# Fitting an antibody to a tyrosine-rich face of a LigA-related protein

The site on this DNA ligase LigA-related protein from Gammaproteobacteria poses a mixed chemical problem. Its helices display tyrosine rings, which invite nonpolar contact, beside carboxylates, which are costly to bury without hydrogen-bond partners. An antibody Fv had to accommodate both.

Target sequence, possibly a single domain: MYTEDQVKEIMQLTGELLQPNNYSDTQSVAMLSKALRFHEYRYYVLSEPLIADIEYDTLYKKLVELETRNPK

Starting Fv: VH: EVKLQQSGAELVKPGASVKLSCTASGFTLTNSVMHWVKQRPGQGLEWIGRILTSYLEVKYDPKFQGKATITVDMYSNIAYLRLTSLTSEDTAVYYCGREYPLGKTFLWGAGTTVTVSS VL: DIELTQSPSSVPVTLGESVSISCRSSTSVQVINGNSQLYWFLQRPGQSPQLLIYYASNRASGVSDRFSGSGSGTDFTLRISRVEAGDFGVYYCLQATSTSYTFGSGTKLEIK

In silico complex, binder last:
Amino acid sequence: MYTEDQVKEIMQLTGELLQPNNYSDTQSVAMLSKALRFHEYRYYVLSEPLIADIEYDTLYKKLVELETRNPK
Amino acid sequence: EVKLQQSGAELVKPGASVKLSCTASGFTLTNSVMHWVKQRPGQGLEWIGRILTSYLEVKYDPKFQGKATITVDMYSNIAYLRLTSLTSEDTAVYYCGREYPLGKTFLWGAGTTVTVSS
Amino acid sequence: DIELTQSPSSVPVTLGESVSISCRSSTSVQVINGNSQLYWFLQRPGQSPQLLIYYASNRASGVSDRFSGSGSGTDFTLRISRVEAGDFGVYYCLQATSTSYTFGSGTKLEIK
Repeated sequence: MYTEDQVKEIMQLTGELLQPNNYSDTQSVAMLSKALRFHEYRYYVLSEPLIADIEYDTLYKKLVELETRNPK
Repeated sequence: EVKLQQSGAELVKPGASVKLSCTASGFTLTNSVMHWVKQRPGQGLEWIGRILTSYLEVKYDPKFQGKATITVDMYSNIAYLRLTSLTSEDTAVYYCGREYPLGKTFLWGAGTTVTVSS
Repeated sequence: DIELTQSPSSVPVTLGESVSISCRSSTSVQVINGNSQLYWFLQRPGQSPQLLIYYASNRASGVSDRFSGSGSGTDFTLRISRVEAGDFGVYYCLQATSTSYTFGSGTKLEIK
């Protein structure tokens, strides 16, 4: 499903999203959605997650919070 | 209000097919793990399968391979279970359920009764 | 093929008592990130299932602290303290892998 280059890109993105950052709400929704979709695949399809469950929860909560503020 | 609304009861003949629906309200089916579960009268819960909606990736219990087909329509926000070649063994209540994130939440529909009767 | 066997299959309980329910797996339950992929559900009469415990020991949101889960590998236990009227029904454990989910045989909690 994912190439090595895609994995590298998304893992870099994941690291950025877990730290304080200056992304706009629109950028953050897109980036969080991409990362969460990938980590869902790692978890449910491969059973080989690349992040801890608490890190996944952090990304998920950020996305939910942003979607509550901006229901699009 | 977040809920799953399942289609009404079905009375069907042996050999027929039936398609059950499970409509999401208050959320979209994106990024969901949607399950289907069977319960025969007076018996326990049996897992049929699940679809990972982000990838349309489906897994079935081997017992239901060829019997059940799980799909979703992201436009209408509906998950489906199709059962084919119905027999009396298919008489049951069928539940849909949403798992997310990582198994910490399971939201269930109220179930749909399918009765296969000659 | 993974089998989950629950015991007892039925247990009569007086309100206010505590009870333990066992779930035994034919093979070790999958562990992902240190979390056993084992869940407990309650199905009250005429209702759909309700999640009580995820990852063997974590209470789902809104679930009373009278419920506690424990165990690892092949042996898991659900303990219910101070049983209340709303606790009666059938309890199921569920295991998950990337390819399959399996419900346990069920344990019916009945009023004595």

Residues are numbered sequentially along each chain, and binder residues are marked heavy or light. Every structure and binding outcome here was computed, and none was measured. Each design was compared with the reference, the best design up to that point.

## The Asp53 edge and CDR-H1

The first design combined heavy p.Ser32Pro/light p.Asn35Gly. Heavy Ser32 had grazed target Glu40, and light Asn35 had hydrogen-bonded to target Asp53. Binding was expected to be far weaker than the reference's. Neither new residue kept a steady contact. Removing a partner of the carboxylate was a plausible cost, although proline may also have distorted CDR-H1.

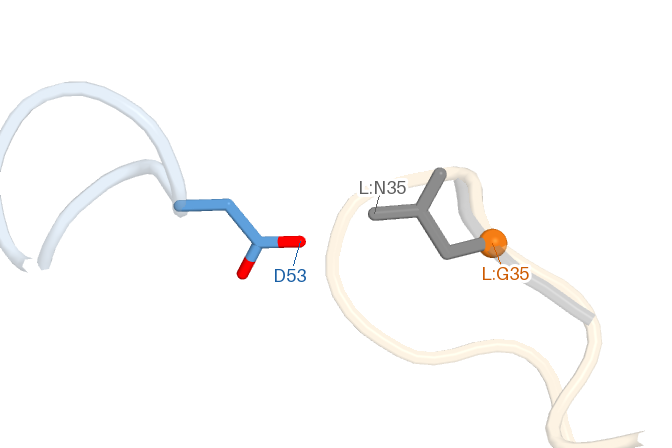
Light p.Asn35Gly is shown beside target Asp53, with the old side chain gray, the new one orange and the target blue. Dashes in these pictures mark polar contacts in a single prediction; a bond that most other predictions lack is treated as absent in the text.

Heavy p.Asn31Thr/p.Leu102Phe came with light p.Gln30Tyr/p.Asn35Lys. Heavy Asn31 had brushed target Glu40, and heavy Leu102 had nestled among target Tyr43, Tyr44, Asp53 and Tyr56. Light Gln30 and Asn35 had hydrogen-bonded to target Ser47 and Asp53, respectively. Relative to the reference, this was predicted to be a much poorer binder. Heavy Phe102 and light Tyr30 preserved their contacts, and heavy Thr31 remained marginal. Light Lys35 failed to engage target Asp53 despite its complementary charge, suggesting that geometry mattered, though no substitution was tested alone.

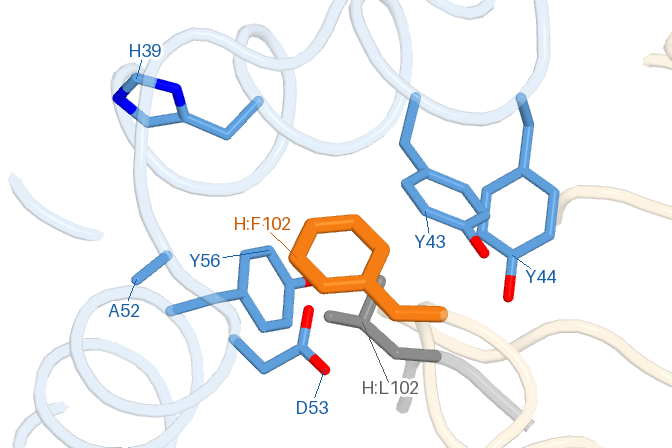
Heavy p.Leu102Phe is shown among target Tyr43, Tyr44, Asp53 and Tyr56.

Heavy p.Asn31His/p.Val58Ile replaced the asparagine skimming target Glu40 and a valine with no steady contact. According to the prediction, the pair made the binder better at holding the target, and it became the reference. Heavy His31 hydrogen-bonded to target Glu40 and lay against Ser33, Leu36 and Tyr60, while heavy Arg98 gained a hydrogen bond to that tyrosine. An imidazole offers both a donor and a flat face, which probably suited this mixed patch. Heavy Ile58 stayed out of contact, but an indirect contribution remained possible.

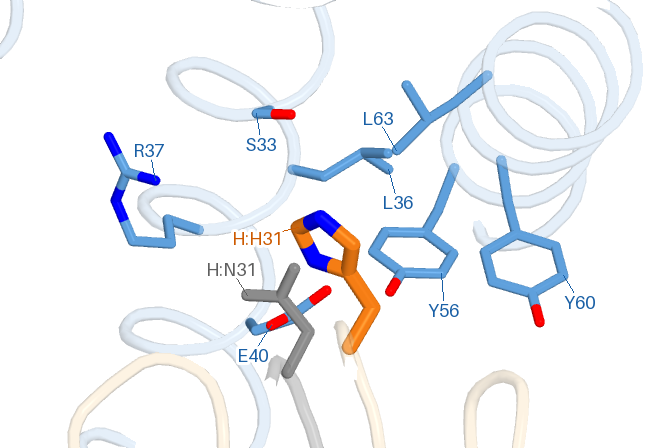
Heavy p.Asn31His is shown near target Ser33, Leu36, Glu40 and Tyr60.

Heavy p.His31Gly/p.Leu102Phe changed that histidine together with the leucine among the target's tyrosines. The predicted result was a large setback. Heavy Gly31 hardly reached target Glu40, heavy Arg98 lost its bond to Tyr60, and heavy Phe102 kept the tyrosine contacts but left Asp53. Losing the imidazole was a likely cause, though phenylalanine may have contributed.

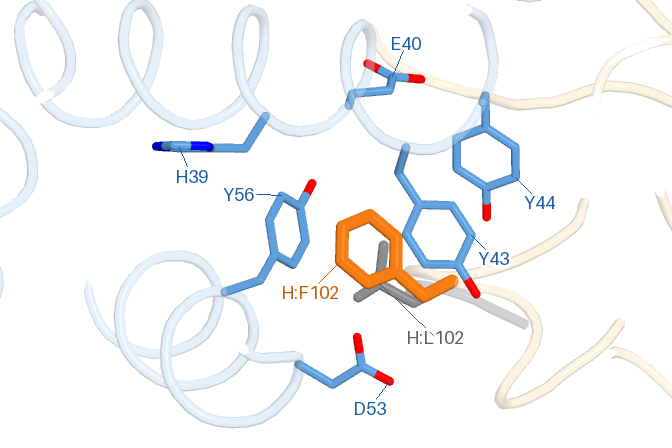
Heavy p.Leu102Phe is shown with target Tyr43, Tyr44, Asp53 and Tyr56.

## CDR-H3 and CDR-H2 along the helices

Heavy p.Tyr100Asp replaced a ring that had rested against target Tyr60. In the model, its binding fell far below the reference's. The aspartate only grazed target Tyr44. It probably suffered both from losing the aromatic contact and from adding negative charge to an acidic neighborhood.

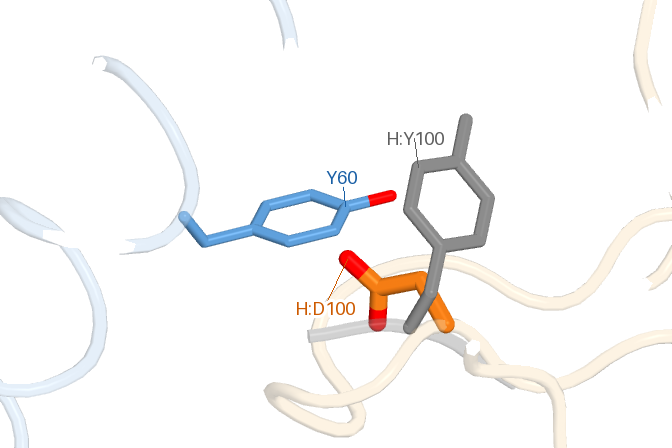
Heavy p.Tyr100Asp is shown next to target Tyr60.

Heavy p.Tyr55Asn shortened a CDR-H2 residue that had touched target Met1, Tyr2, Arg37 and Tyr41, hydrogen-bonding to Tyr2 and the Arg37 backbone. This variant was expected to bind more strongly, and it became the reference. Asparagine kept the backbone bond and the Tyr41 contact. Heavy Arg50 now bonded to the target Tyr44 backbone, heavy Leu52 met Glu40, and heavy Glu57 met Val45. The compact amide may have let the whole loop settle better, outweighing its own lost contacts.

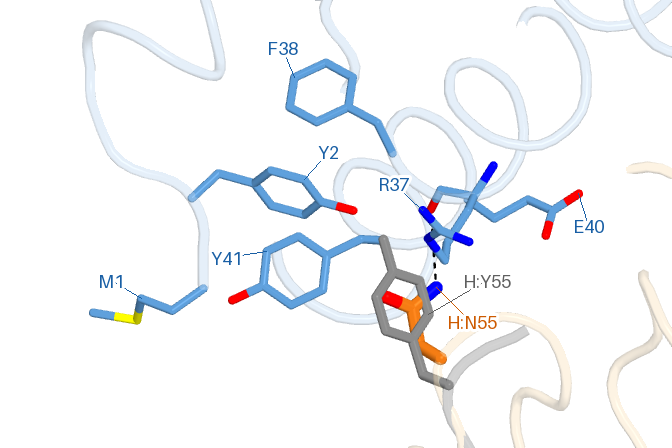
Heavy p.Tyr55Asn is shown with target Met1, Tyr2, Arg37 and Tyr41.

Heavy p.Leu102Ala trimmed a residue that had contacted target Tyr43, Asp53 and Tyr56 and made a backbone hydrogen bond to Tyr44. The model rated it a roughly equivalent binder, so leucine stayed. Alanine retained only the Tyr56 contact, while heavy Pro101 reached target Glu40. The leucine apparently contributed less than its central location suggested.

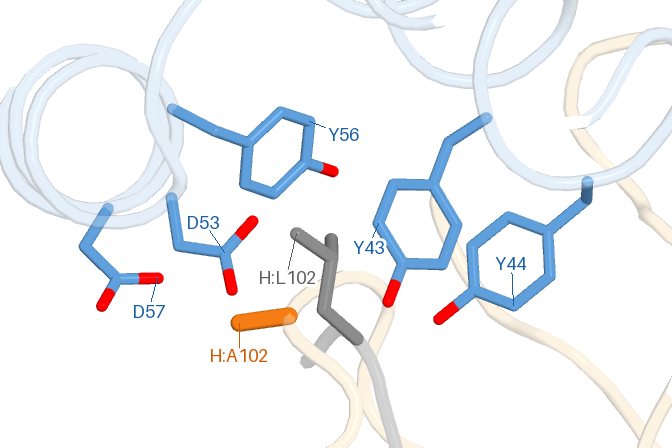
Heavy p.Leu102Ala is shown amid target Tyr43, Tyr44, Asp53 and Tyr56.

Heavy p.Leu52Glu altered a side chain lying against target Glu40 and Tyr44. According to the prediction, it made the binder much worse at holding the target. The glutamate still touched Tyr44 but brought its charge close to Glu40. Repulsion and the cost of burying a carboxylate were the likely reasons.

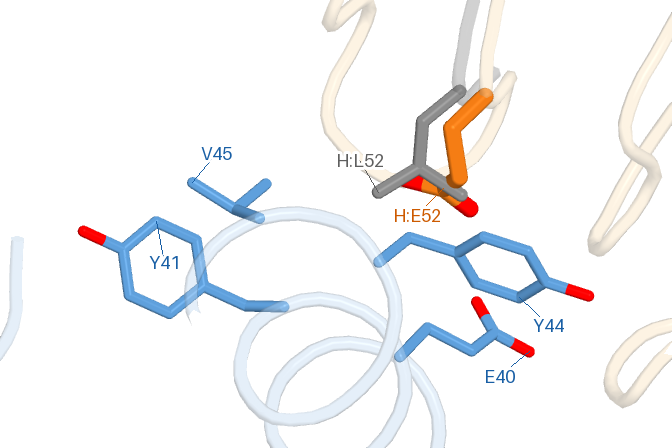
Heavy p.Leu52Glu is shown beside target Glu40 and Tyr44.

In heavy p.Thr30Ser/p.Tyr100Trp, the threonine had made no steady contact. The tyrosine, in the current reference, had leaned on target Tyr56 and Tyr60 and hydrogen-bonded to Glu40 and Tyr56. The computed change was about neutral and was not retained. Heavy Ser30 stayed clear of the target, and heavy Trp100 kept only the Tyr60 contact. An aromatic face therefore seemed more important here than the hydroxyl.

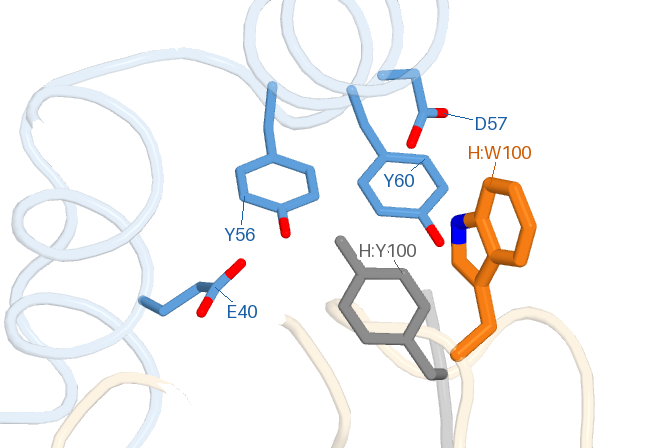
Heavy p.Tyr100Trp is shown with target Glu40, Tyr56, Asp57 and Tyr60.

## The Arg37 patch and surrounding loops

Heavy p.Leu52Phe/p.Asn55Tyr was combined with light p.Asn33Phe/p.Tyr101Thr. Heavy Leu52 had covered target Glu40 and Tyr44, and heavy Asn55 had engaged the Arg37 backbone and Tyr41. Light Asn33 had touched target Pro49 and hydrogen-bonded to Asp53 and the Ile51 backbone, while light Tyr101 had skimmed Tyr44. Predicted binding greatly underperformed the reference. Heavy Phe52 added target Val45, heavy Tyr55 regained Tyr2, and light Thr101 lost contact. Light Phe33 lay on target Pro49, Ile51 and Ala52 without the hydrogen bonds. That loss and the return of the less favored tyrosine may both have hurt.

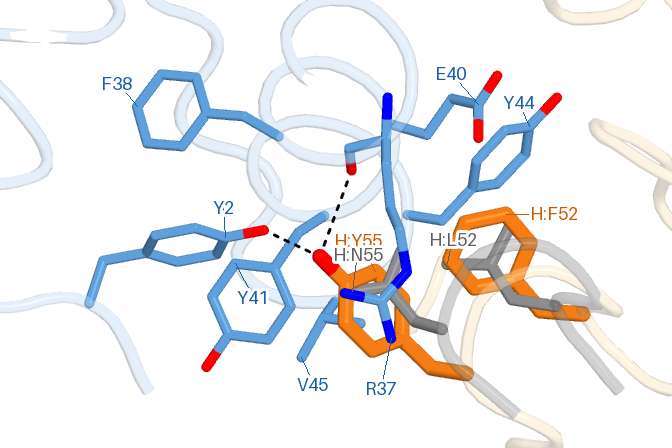
Heavy p.Asn55Tyr/p.Leu52Phe is shown with target Tyr2, Arg37, Glu40, Tyr41, Tyr44 and Val45.

Next came heavy p.Asn55Gln/p.Tyr100Asn/p.Gly103Leu with light p.Gln30His. Heavy Asn55 had bonded to the target Arg37 backbone, heavy Tyr100 had engaged Glu40, Tyr56 and Tyr60, heavy Gly103 had bonded through its backbone to Tyr44, and light Gln30 had bonded to Ser47. Binding was expected to be much weaker than the reference's. Heavy Gln55 and light His30 kept their bonds, but heavy Asn100 scarcely reached Tyr60, heavy Leu103 disengaged, and heavy Lys104 lost its salt bridge to target Asp57. The damage seemed to center on CDR-H3, without implicating a single substitution.

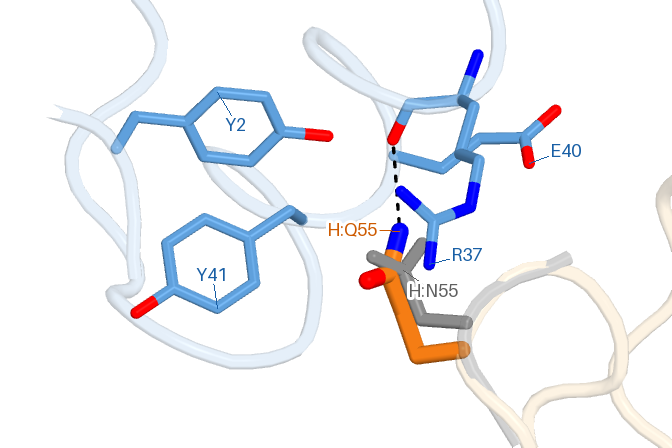
Heavy p.Asn55Gln is shown near target Tyr2, Arg37 and Tyr41.

Heavy p.Asn55Tyr/p.Glu57Asp/p.Tyr100Gly/p.Thr105His changed the residues facing target Arg37, Val45 and Tyr60, respectively, plus a threonine without steady contact. The design was modelled as a poorer binder than the reference. Heavy Tyr55 reached target Tyr2 again, but heavy Arg50 and Leu52 lost the contacts gained with asparagine. Heavy Asp57 only brushed Val45, Gly100 left Tyr60, and His105 stayed unengaged. The changes at heavy positions 55 and 100 were the likeliest costs, given their earlier behavior.

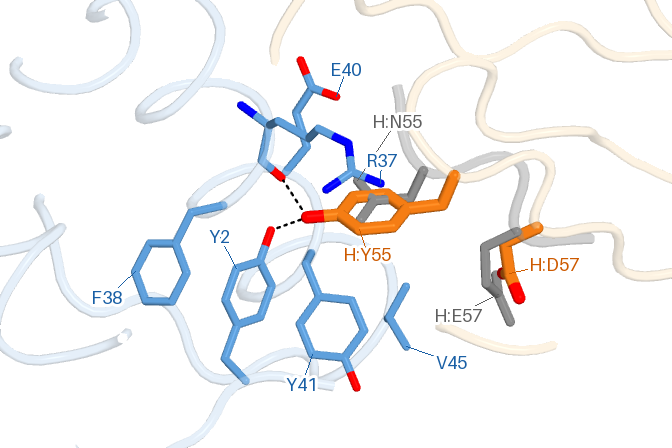
Heavy p.Asn55Tyr/p.Glu57Asp is shown with target Tyr2, Arg37, Tyr41 and Val45.

In heavy p.Leu56Asp/p.Glu57Asp/p.Pro101Gly/p.Thr105His, the glutamate had touched target Val45 and the proline target Tyr56, while the other residues had no steady partner. According to the prediction, this set held the target better, and it became the reference. Heavy Asp57 kept Val45, Gly101 grazed target Tyr56 and Asp57, and heavy Asp56 and His105 made no steady contact. Heavy Leu102 gained contact with target Tyr44, but hydrogen bonds elsewhere disappeared. Glycine may have relaxed CDR-H3, though the contacts did not clearly explain the gain.

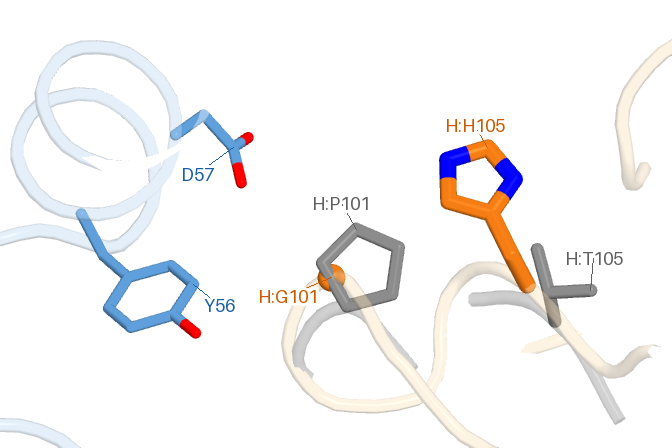
Heavy p.Pro101Gly/p.Thr105His is shown with target Tyr56 and Asp57.

## Around Tyr43 and Tyr44

Heavy p.Thr28Arg/p.Leu102Ile replaced a threonine skimming target Glu67 and the leucine among Tyr43, Tyr44, Asp53 and Tyr56. The predicted effect was roughly neutral, leaving the reference unchanged. Isoleucine reproduced the leucine's contacts, consistent with tolerance for aliphatic side chains there. Heavy Arg28 formed no salt bridge with target Glu67.

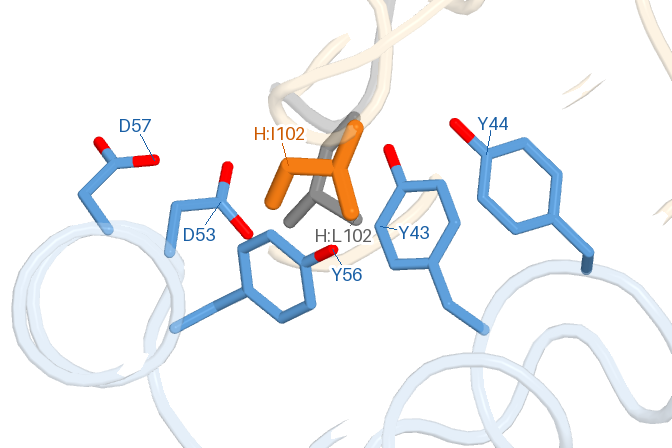
Heavy p.Leu102Ile is shown among target Tyr43, Tyr44, Asp53 and Tyr56.

Heavy p.Val33Tyr/light p.Ile32Leu changed a valine resting on target Tyr44 and an isoleucine against Tyr43, Ser47 and Pro49. Computed binding fell far short of the reference's. The complex could not be placed reliably, so its new contacts were unknown. Tyrosine may have crowded target Tyr44, but the reshaped light-chain residue could also have been responsible.

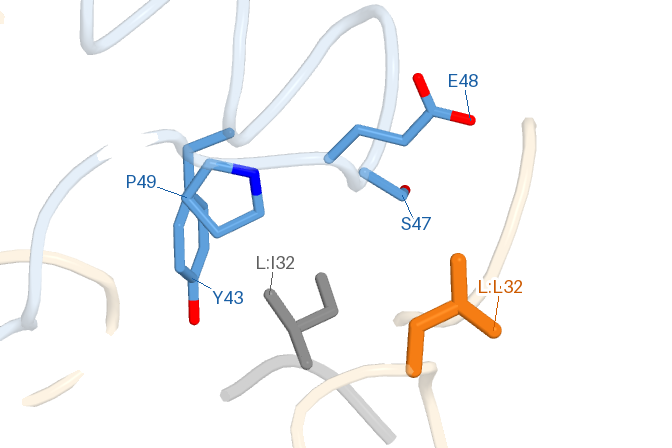
Light p.Ile32Leu, laid onto the reference's pose, is shown near target Tyr43, Ser47 and Pro49.

## What this target wants

The best design carried heavy p.Asn31His/p.Tyr55Asn/p.Leu56Asp/p.Glu57Asp/p.Val58Ile/p.Pro101Gly/p.Thr105His and the original light chain. It was predicted to bind far better than the starting Fv, with a confidently modelled interface.

Final Fv: VH: EVKLQQSGAELVKPGASVKLSCTASGFTLTHSVMHWVKQRPGQGLEWIGRILTSNDDIKYDPKFQGKATITVDMYSNIAYLRLTSLTSEDTAVYYCGREYGLGKHFLWGAGTTVTVSS VL: DIELTQSPSSVPVTLGESVSISCRSSTSVQVINGNSQLYWFLQRPGQSPQLLIYYASNRASGVSDRFSGSGSGTDFTLRISRVEAGDFGVYYCLQATSTSYTFGSGTKLEIK

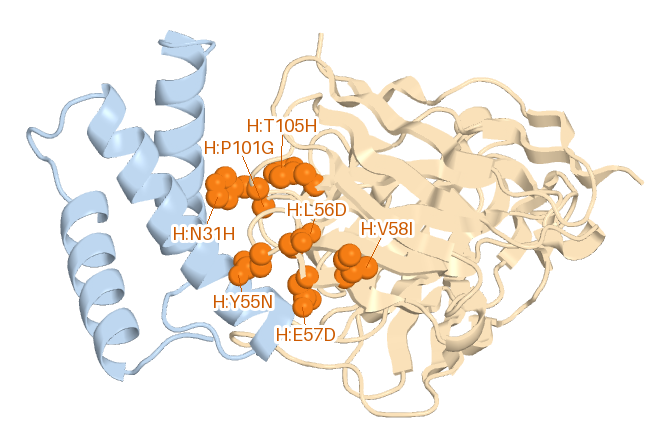
The final complex is shown with the target pale blue, the binder pale orange and the substituted side chains as orange spheres.

The predictions favored histidine at heavy 31 to partner target Glu40, nonpolar leucine at heavy 52 over Glu40 and Tyr44, compact asparagine at heavy 55 beside the Arg37 backbone, and an aromatic ring at heavy 100 against Tyr60. Heavy 102 tolerated leucine, isoleucine or alanine, whereas phenylalanine appeared only in poorer combinations.

On evidence from combined substitutions, they also favored keeping light Asn33 and Asn35 as donors to target Asp53, heavy Val33 and Gly103 beside Tyr44, and light Ile32 against Tyr43 and Pro49. The clearest things to avoid were acidic side chains at heavy 52 or 100 and a bulky tyrosine at heavy 55, despite the extra surface it touched.